The starting design is a 65-residue minibinder that lays two helices, joined by a long acidic loop, against a tetratricopeptide repeat protein from Adineta. Nothing here has been measured: the structures and all effects on binding are a model's predictions.

Target sequence: MGNYPKALSSHEKALEIRQQSLPPNHPNLAMSYNNIGLVYENMGNYSKARTFYEYAIQIGEQSLASNHPNLQNYRNNLEDVKNK

Starting binder sequence: MVDIEDYLRVADEKNEVFRELAKELDSDDDSEEEEEFEFSDGSDDLDRQDQRFTILLQLLKKRKR

A model of the two together, with the target as the first chain:
């Protein structure tokens, strides 16, 4: 079955590395948060998935156009877990 | 103070996890993608990995729903 804890651990390590080298509003950080949220959602932890999707949206709103496909994706992901 | 060795280890670990998850979704779909991963931008392509992960994880969650 899927190894989501391993995926989570590797994404968190990558996030730490990126946080040390990128400004806090860098779009790559938003993508990292969104993927962590997706991992949590696949694990069934919708509360944490929501938290990380919200982080991705906050950063994406600072660095991406309001109609950017990535920002729309993050918002859709948040909507998917808010009903849970 | 990014440690290059740690960066490469994490990138390699993420690639392995990607392959494991892709097999669970659709084993036919990932053969071409494997070679492209190794070929593009050498060892520090975390951004491209993240975009592929987004697509894969989205497909996996749809399957569960």
């Amino acid at each position: 079955m899927g190894n989501y804890p391993k995926a989570l651990s590797s994404h968190e390590k990558a996030l730490e590395i990126r946080q040390q080298s990128l400004p806090p509003n860098h779009p790559n950080l938003a993508m990292s948060y969104n993927n962590i949220g997706l991992v949590y959602e696949n694990m069934g932890n919708y509360s944490k998935a929501r938290t990380f999707y919200e982080y991705a949206i906050q950063i994406g709103e600072q660095s991406l156009a309001s109609n950017h496909p990535n920002l729309q994706n993050y918002r859709n992901n948040l909507e998917d877990v808010k009903n849970k | 103070m990014v440690d290059i060795e740690d960066y490469l280890r994490v990138a390699d670990e993420k690639n392995e996890v990607f392959r494991e998850l892709a097999k669970e979704l659709d084993s036919d779909d990932d053969s071409e993608e494997e070679e492209e991963f190794e070929f593009s931008d050498g060892s520090d392509d975390l951004d491209r990995q993240d975009q592929r992960f987004t697509i894969l994880l989205q497909l996996l969650k749809k399957r569960k729903r």

The binder's first helix follows the target from G2 to I17. Its second runs from target R18 across M31, N35 and L38 toward the acidic E41 and D80. Each variant edits the running best, initially this design, and edited positions always belong to the binder.

## Variant 1

V to A at position 10 shortens a side chain resting against target K13, A14 and I17, while E to Y at position 20 replaces a salt bridge partner of target K6. Predicted binding is greatly reduced. The binder can no longer be placed reliably, so the lost nonpolar bulk and lost charge are only possible causes.

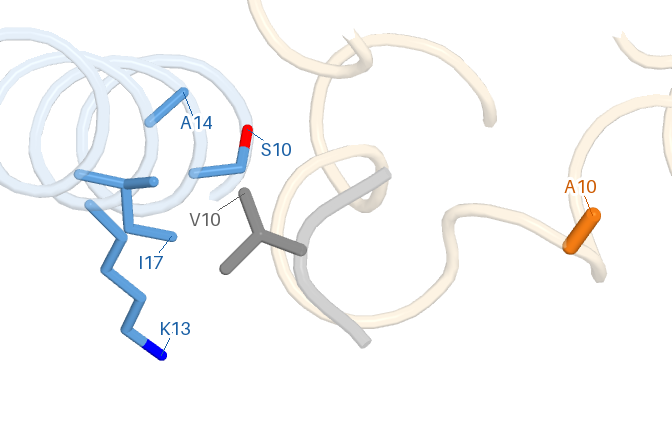
V to A at position 10 near target K13, A14 and I17, with the old side chain gray, the new one orange and target residues blue. Throughout, dashed lines are the polar contacts of just the one model drawn; some don't hold up in repeat predictions, and the text doesn't count them.

## Variant 2

The edits are Q to N at position 51 and K to Y at position 61. Q51 touches target M31, while K61 lies against target L38, pairs with E41 and D80, and hydrogen bonds to N42 and N77. The variant ranks far lower. Its placement is uncertain, but removing a positive charge beside the target's acids is a plausible cost.

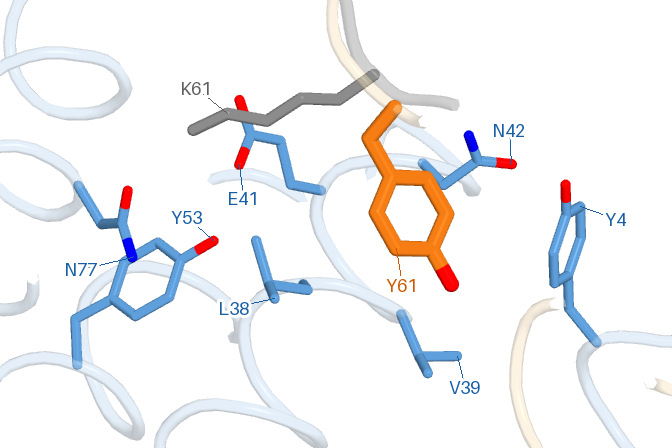
K to Y at position 61, among target L38, E41, N42 and N77.

## Variant 3

E to I at position 24 replaces a residue hydrogen bonded to the backbone of target G2, and D to Q at position 47 changes one that grazes target R18, N28 and M31. Predicted binding is essentially unchanged, and neither edit is kept. I24 only brushes target G2 while Q47 settles against target M31, so the changes may be minor or may cancel.

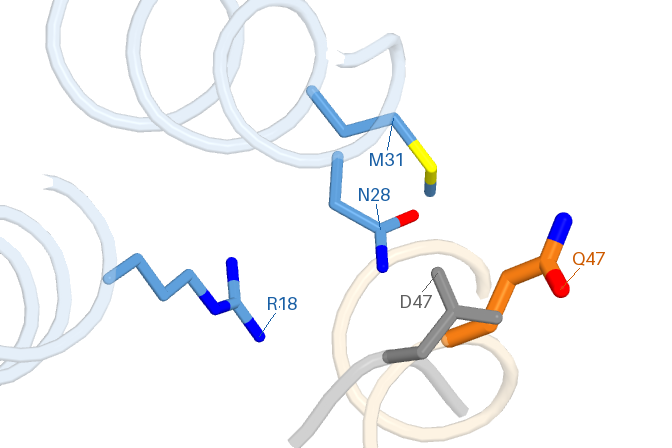
D to Q at position 47, beside target R18, N28 and M31.

## Variant 4

L to F at position 60 enlarges the residue against target Y4, and K to R at position 61 changes the partner of target E41 and D80. The pair is predicted to impair binding. R61 keeps the salt bridges but leaves target L38, F60 hardly reaches target Y4, and binder Q58 and K64 lose their hydrogen bonds. The larger side chains seem to disturb the local fit despite the preserved charge.

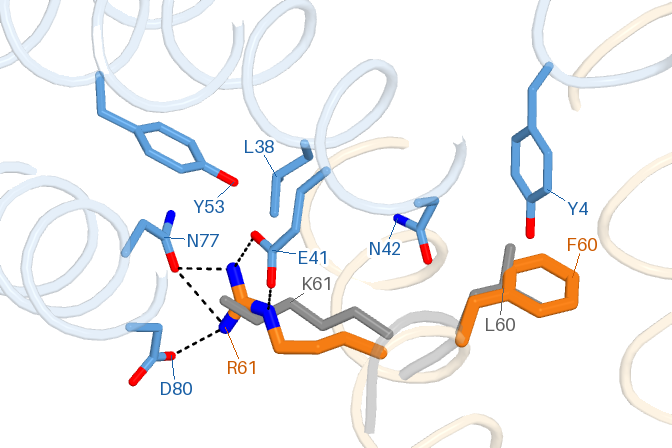
K to R at position 61 and L to F at position 60, with target Y4, L38, E41 and D80.

## Variant 5

K to H at position 61 alters the link to target E41 and D80, and K to N at position 64 shortens a residue hydrogen bonded to the backbone of target N42. The variant ranks lower. H61 hydrogen bonds to target E41 but forms no salt bridge, and N64 only skims the surface. Lost charge and reach probably contribute.

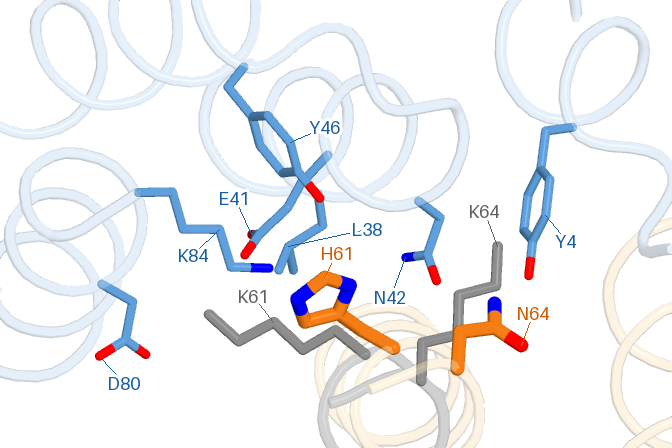
K to H at position 61 and K to N at position 64, near target E41, N42 and D80.

## Variant 6

M to S at position 1 changes a residue with no lasting target contact, and V to P at position 2 changes one that leans on target I17. Predicted binding is improved, and this becomes the running best. Neither new residue holds a steady contact here, so the interface does not explain the gain.

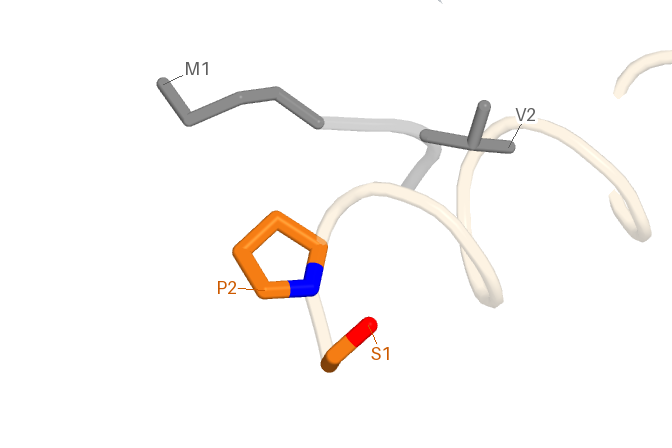
M to S at position 1 and V to P at position 2, with no target residue near enough to draw.

## Variant 7

E to A at position 24 comes with K to N at position 64. In the running best, E24 hydrogen bonds to the target backbone at M1 and G2, and K64 does so at target N42. The variant ranks about level and is set aside. A24 loses touch with the target and N64 merely grazes it, suggesting that these peripheral bonds matter little.

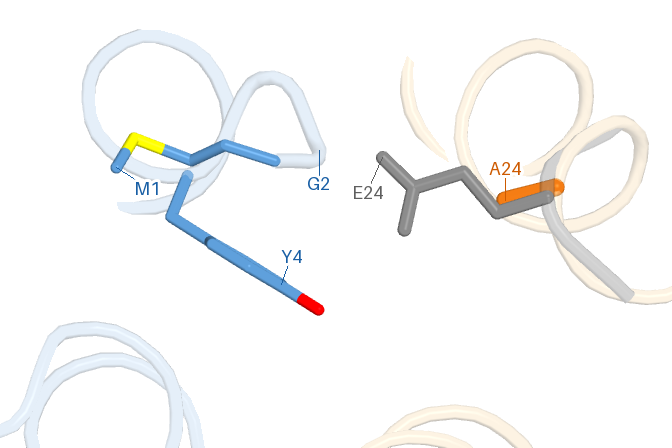
E to A at position 24, near target M1, G2 and Y4.

## Variant 8

L to N at position 57 replaces a leucine nestled against target L38 and V39, while K to F at position 64 replaces the lysine bonded to target N42. Predicted binding is sharply reduced, and no dependable arrangement emerges. Since position 64 has already tolerated losing its bond, the likelier cause is a polar group on a hydrophobic patch, though F64 may contribute.

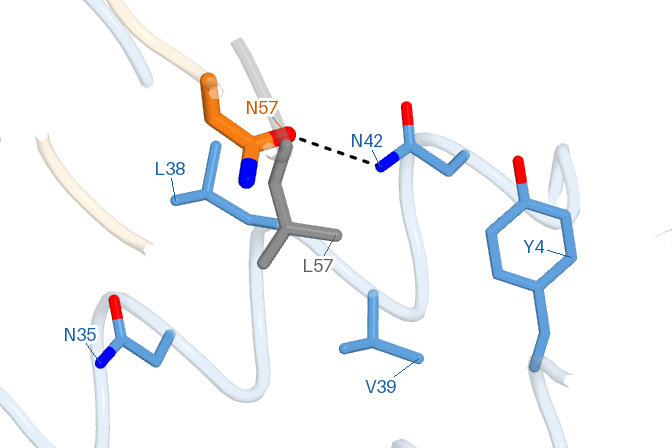
L to N at position 57, facing target N35, L38, V39 and N42.

## Variant 9

K to M at position 14 removes a charge lying against target S10 and H11. D to N at position 50 neutralizes a residue that pairs with target R18 and touches M31 and N35. The variant ranks higher, and both edits are carried forward.

M14 keeps the same neighbours, while N50 trades the salt bridge for side-chain hydrogen bonds to target S32 and N35. Binder L46 and L57 also gain packing. An amide can both donate and accept hydrogen bonds, which may suit this polar site.

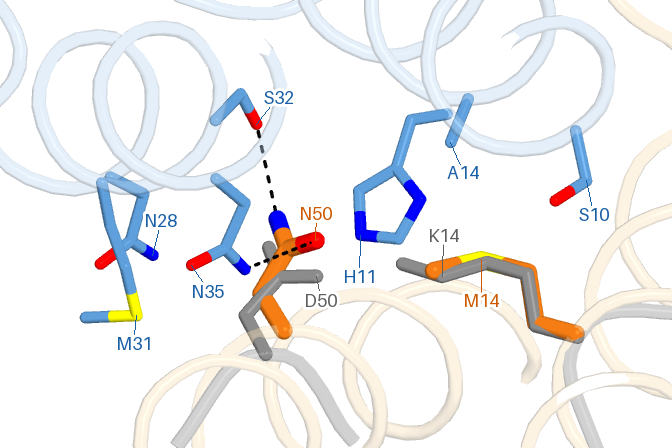
D to N at position 50 and K to M at position 14, with target S10, H11, M31, S32 and N35.

## Variant 10

D to N at position 44 changes a loop residue without a stable contact, and D to E at position 47 lengthens one that engages target R18 and N28. Predicted binding is about unchanged, so the running best stands. E47 keeps the same salt bridge and hydrogen bond, and N44 stays free, so either acid appears to serve at position 47.

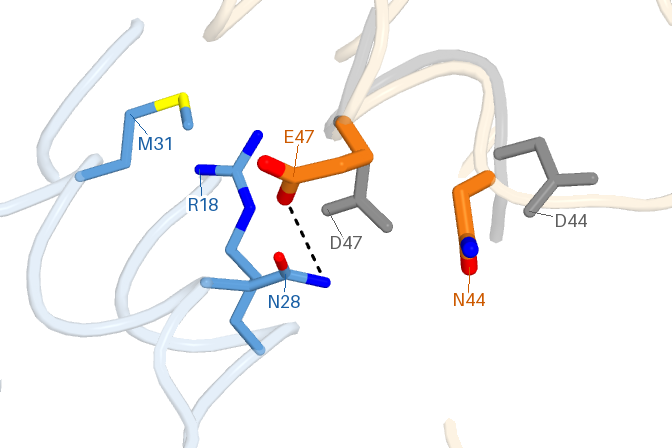
D to E at position 47 and D to N at position 44, near target R18, N28 and M31.

## Variant 11

F to L at position 53 shrinks the residue against target H11, and L to V at position 57 shrinks the one against target N35, L38 and V39. Together they are predicted to impair binding severely. The model finds no trustworthy placement, perhaps because smaller side chains underfill the centre of the interface.

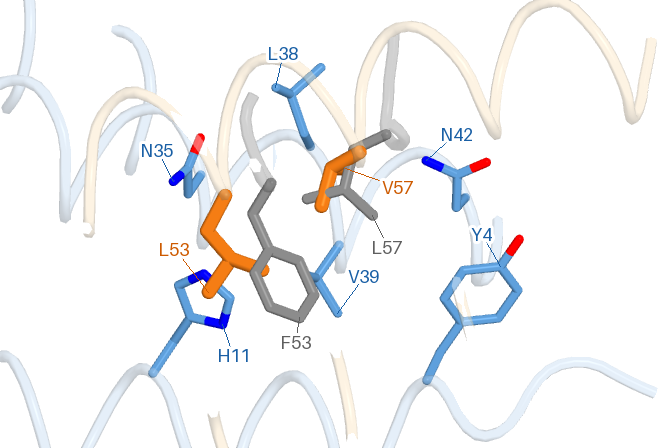
L to V at position 57 and F to L at position 53, with target H11, N35, L38 and V39.

## Variant 12

E to L at position 13 replaces the salt bridge partner of target K13, and E to D at position 24 shortens a residue now only brushing target M1 and G2. The ranking hardly moves, and the edits are dropped. L13 rests against target S10, and D24 hydrogen bonds to the backbone of target M1 and G2. The salt bridge may be dispensable, or these contacts may offset its loss.

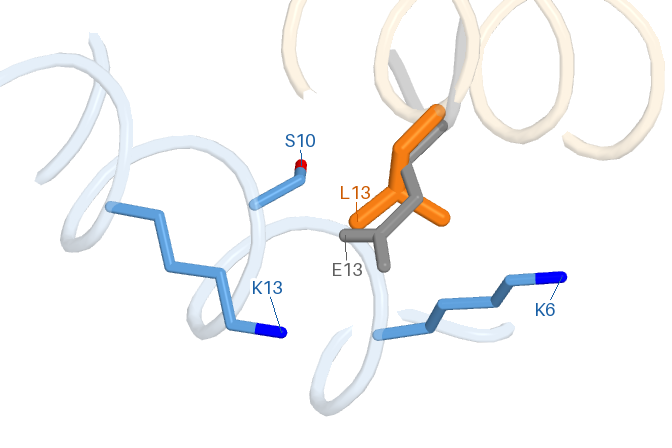
E to L at position 13, beside target K6, S10 and K13.

## Variant 13

D to L at position 6 changes a residue in faint contact with target I17, and L to Y at position 21 enlarges one seated against target G2 and Y4. Predicted binding is greatly reduced.

Yet L6 now meets target I17, and Y21 adds packing and hydrogen bonds to the backbone of target N3 and Y4. Elsewhere, binder E20 loses target K6 and binder K61 leaves target L38. The tyrosine may nudge the binder out of position, but the contacts do not readily explain so large a drop.

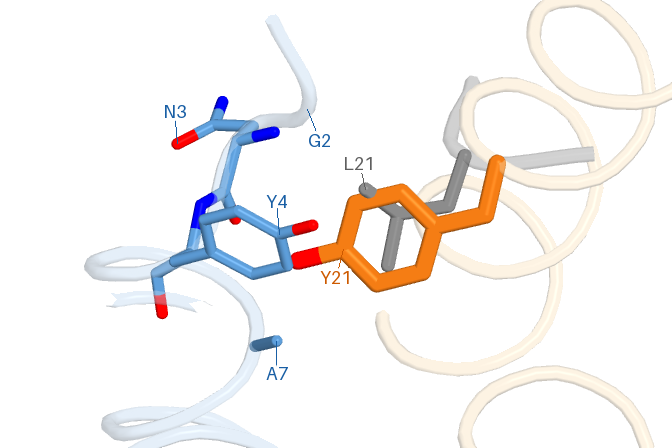
L to Y at position 21, with target G2, N3, Y4 and A7.

## Variant 14

E to Y at position 24 changes the light contact with target M1 and G2, while K to N at position 61 replaces the lysine bridging target E41 and D80. This variant ranks lower. Y24 gains packing and a hydrogen bond at target M1, but N61 forms no salt bridge, and both it and binder Q58 lose target N77. The missing lysine again looks the likelier cause.

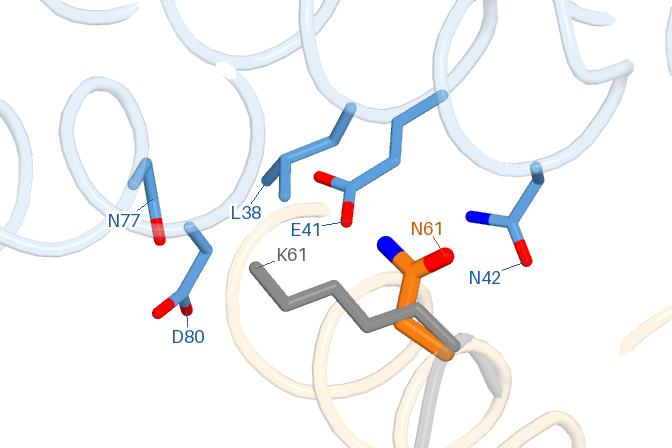
K to N at position 61, among target L38, E41, N42, N77 and D80.

## Variant 15

E to A at position 35 and S to E at position 43 both fall in the long loop, and neither old residue steadily touches the target. The edits are predicted to improve binding and join the running best.

A35 only grazes target N73, and E43 stays free. However, binder F37 now lies against target N73, and binder E38 meets target P69 and makes a backbone hydrogen bond with N70. Moving a negative charge along the loop may let it settle onto the target.

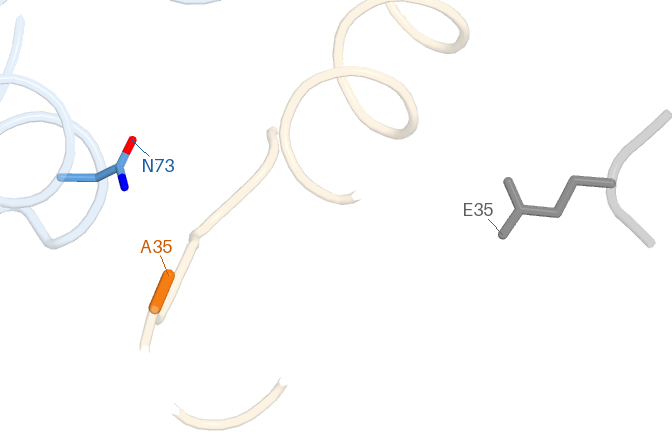
E to A at position 35, near target N73.

## Variant 16

F to L at position 53 removes the ring against target H11, and L to R at position 59 changes a residue with no regular target partner. The variant ranks far lower. L53 still touches target H11 and R59 stays free, but binder R65 loses its salt bridge to target E41. As in variant 11, leucine may be a poor substitute for the ring, although neither variant isolates that edit.

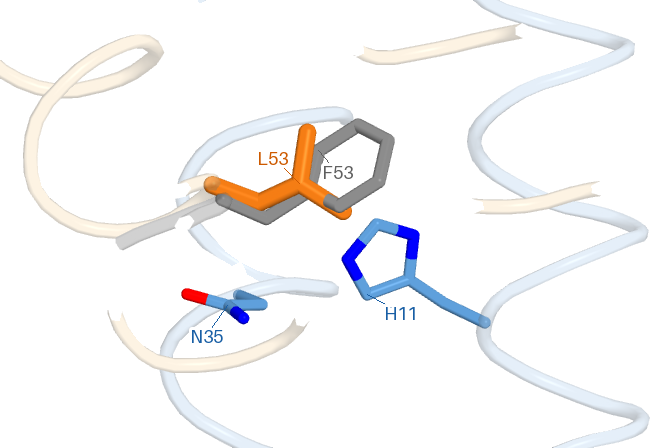
F to L at position 53, beside target H11 and N35.

## Variant 17

S to E at position 40 adds an acid at a loop site lacking steady contacts, and N to D at position 50 reverts the amide bonded to target S32 and N35. Predicted binding is strongly reduced, and neither edit is kept.

D50 regains target R18 but loses its side-chain bond to target N35, and the loop lets go of target P69, N70 and N73. The lost amide, the extra loop charge or both could be responsible.

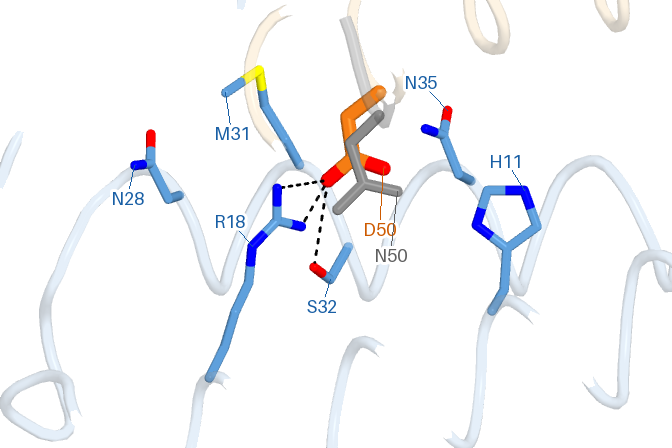
N to D at position 50, with target R18, M31, S32 and N35.

## The final design

The best design overall is variant 15, which ranks far higher than the start. It carries M to S at position 1, V to P at position 2, K to M at position 14, E to A at position 35, S to E at position 43 and D to N at position 50.

Final binder sequence: SPDIEDYLRVADEMNEVFRELAKELDSDDDSEEEAEFEFSDGEDDLDRQNQRFTILLQLLKKRKR

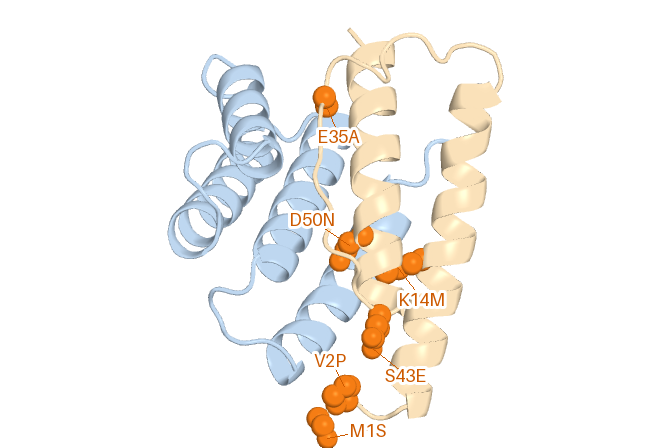
The final complex, with the target pale blue, the binder pale orange and side chains that differ from the start as orange spheres.

## What this target wants

Because edits come in pairs, preferences at single positions are inferences. The predictions favor a well-fitted hydrophobic core: binder F53 against target H11, binder L57 against target L38 and V39, binder V10 against target A14 and I17, and binder L21 against target G2 and Y4.

Around that core, they favor lysine at position 61, which reaches target E41, D80 and N77; every variant replacing it ranks lower, even with arginine. They also favor a neutral amide at position 50 for target S32 and N35, together with methionine at position 14, and a loop that can lie against target P69, N70 and N73. Serine and proline at the binder's start are favored for no evident reason, while positions 13, 24, 44, 47 and 64 tolerate some change.

The predictions argue against shrinking the core residues or making them polar, putting a bulky ring at position 21, and placing acids at positions 40 and 50 together. Extra contacts alone do not ensure better predicted binding, so the safer course is to preserve the core and the lysine while refining their surroundings.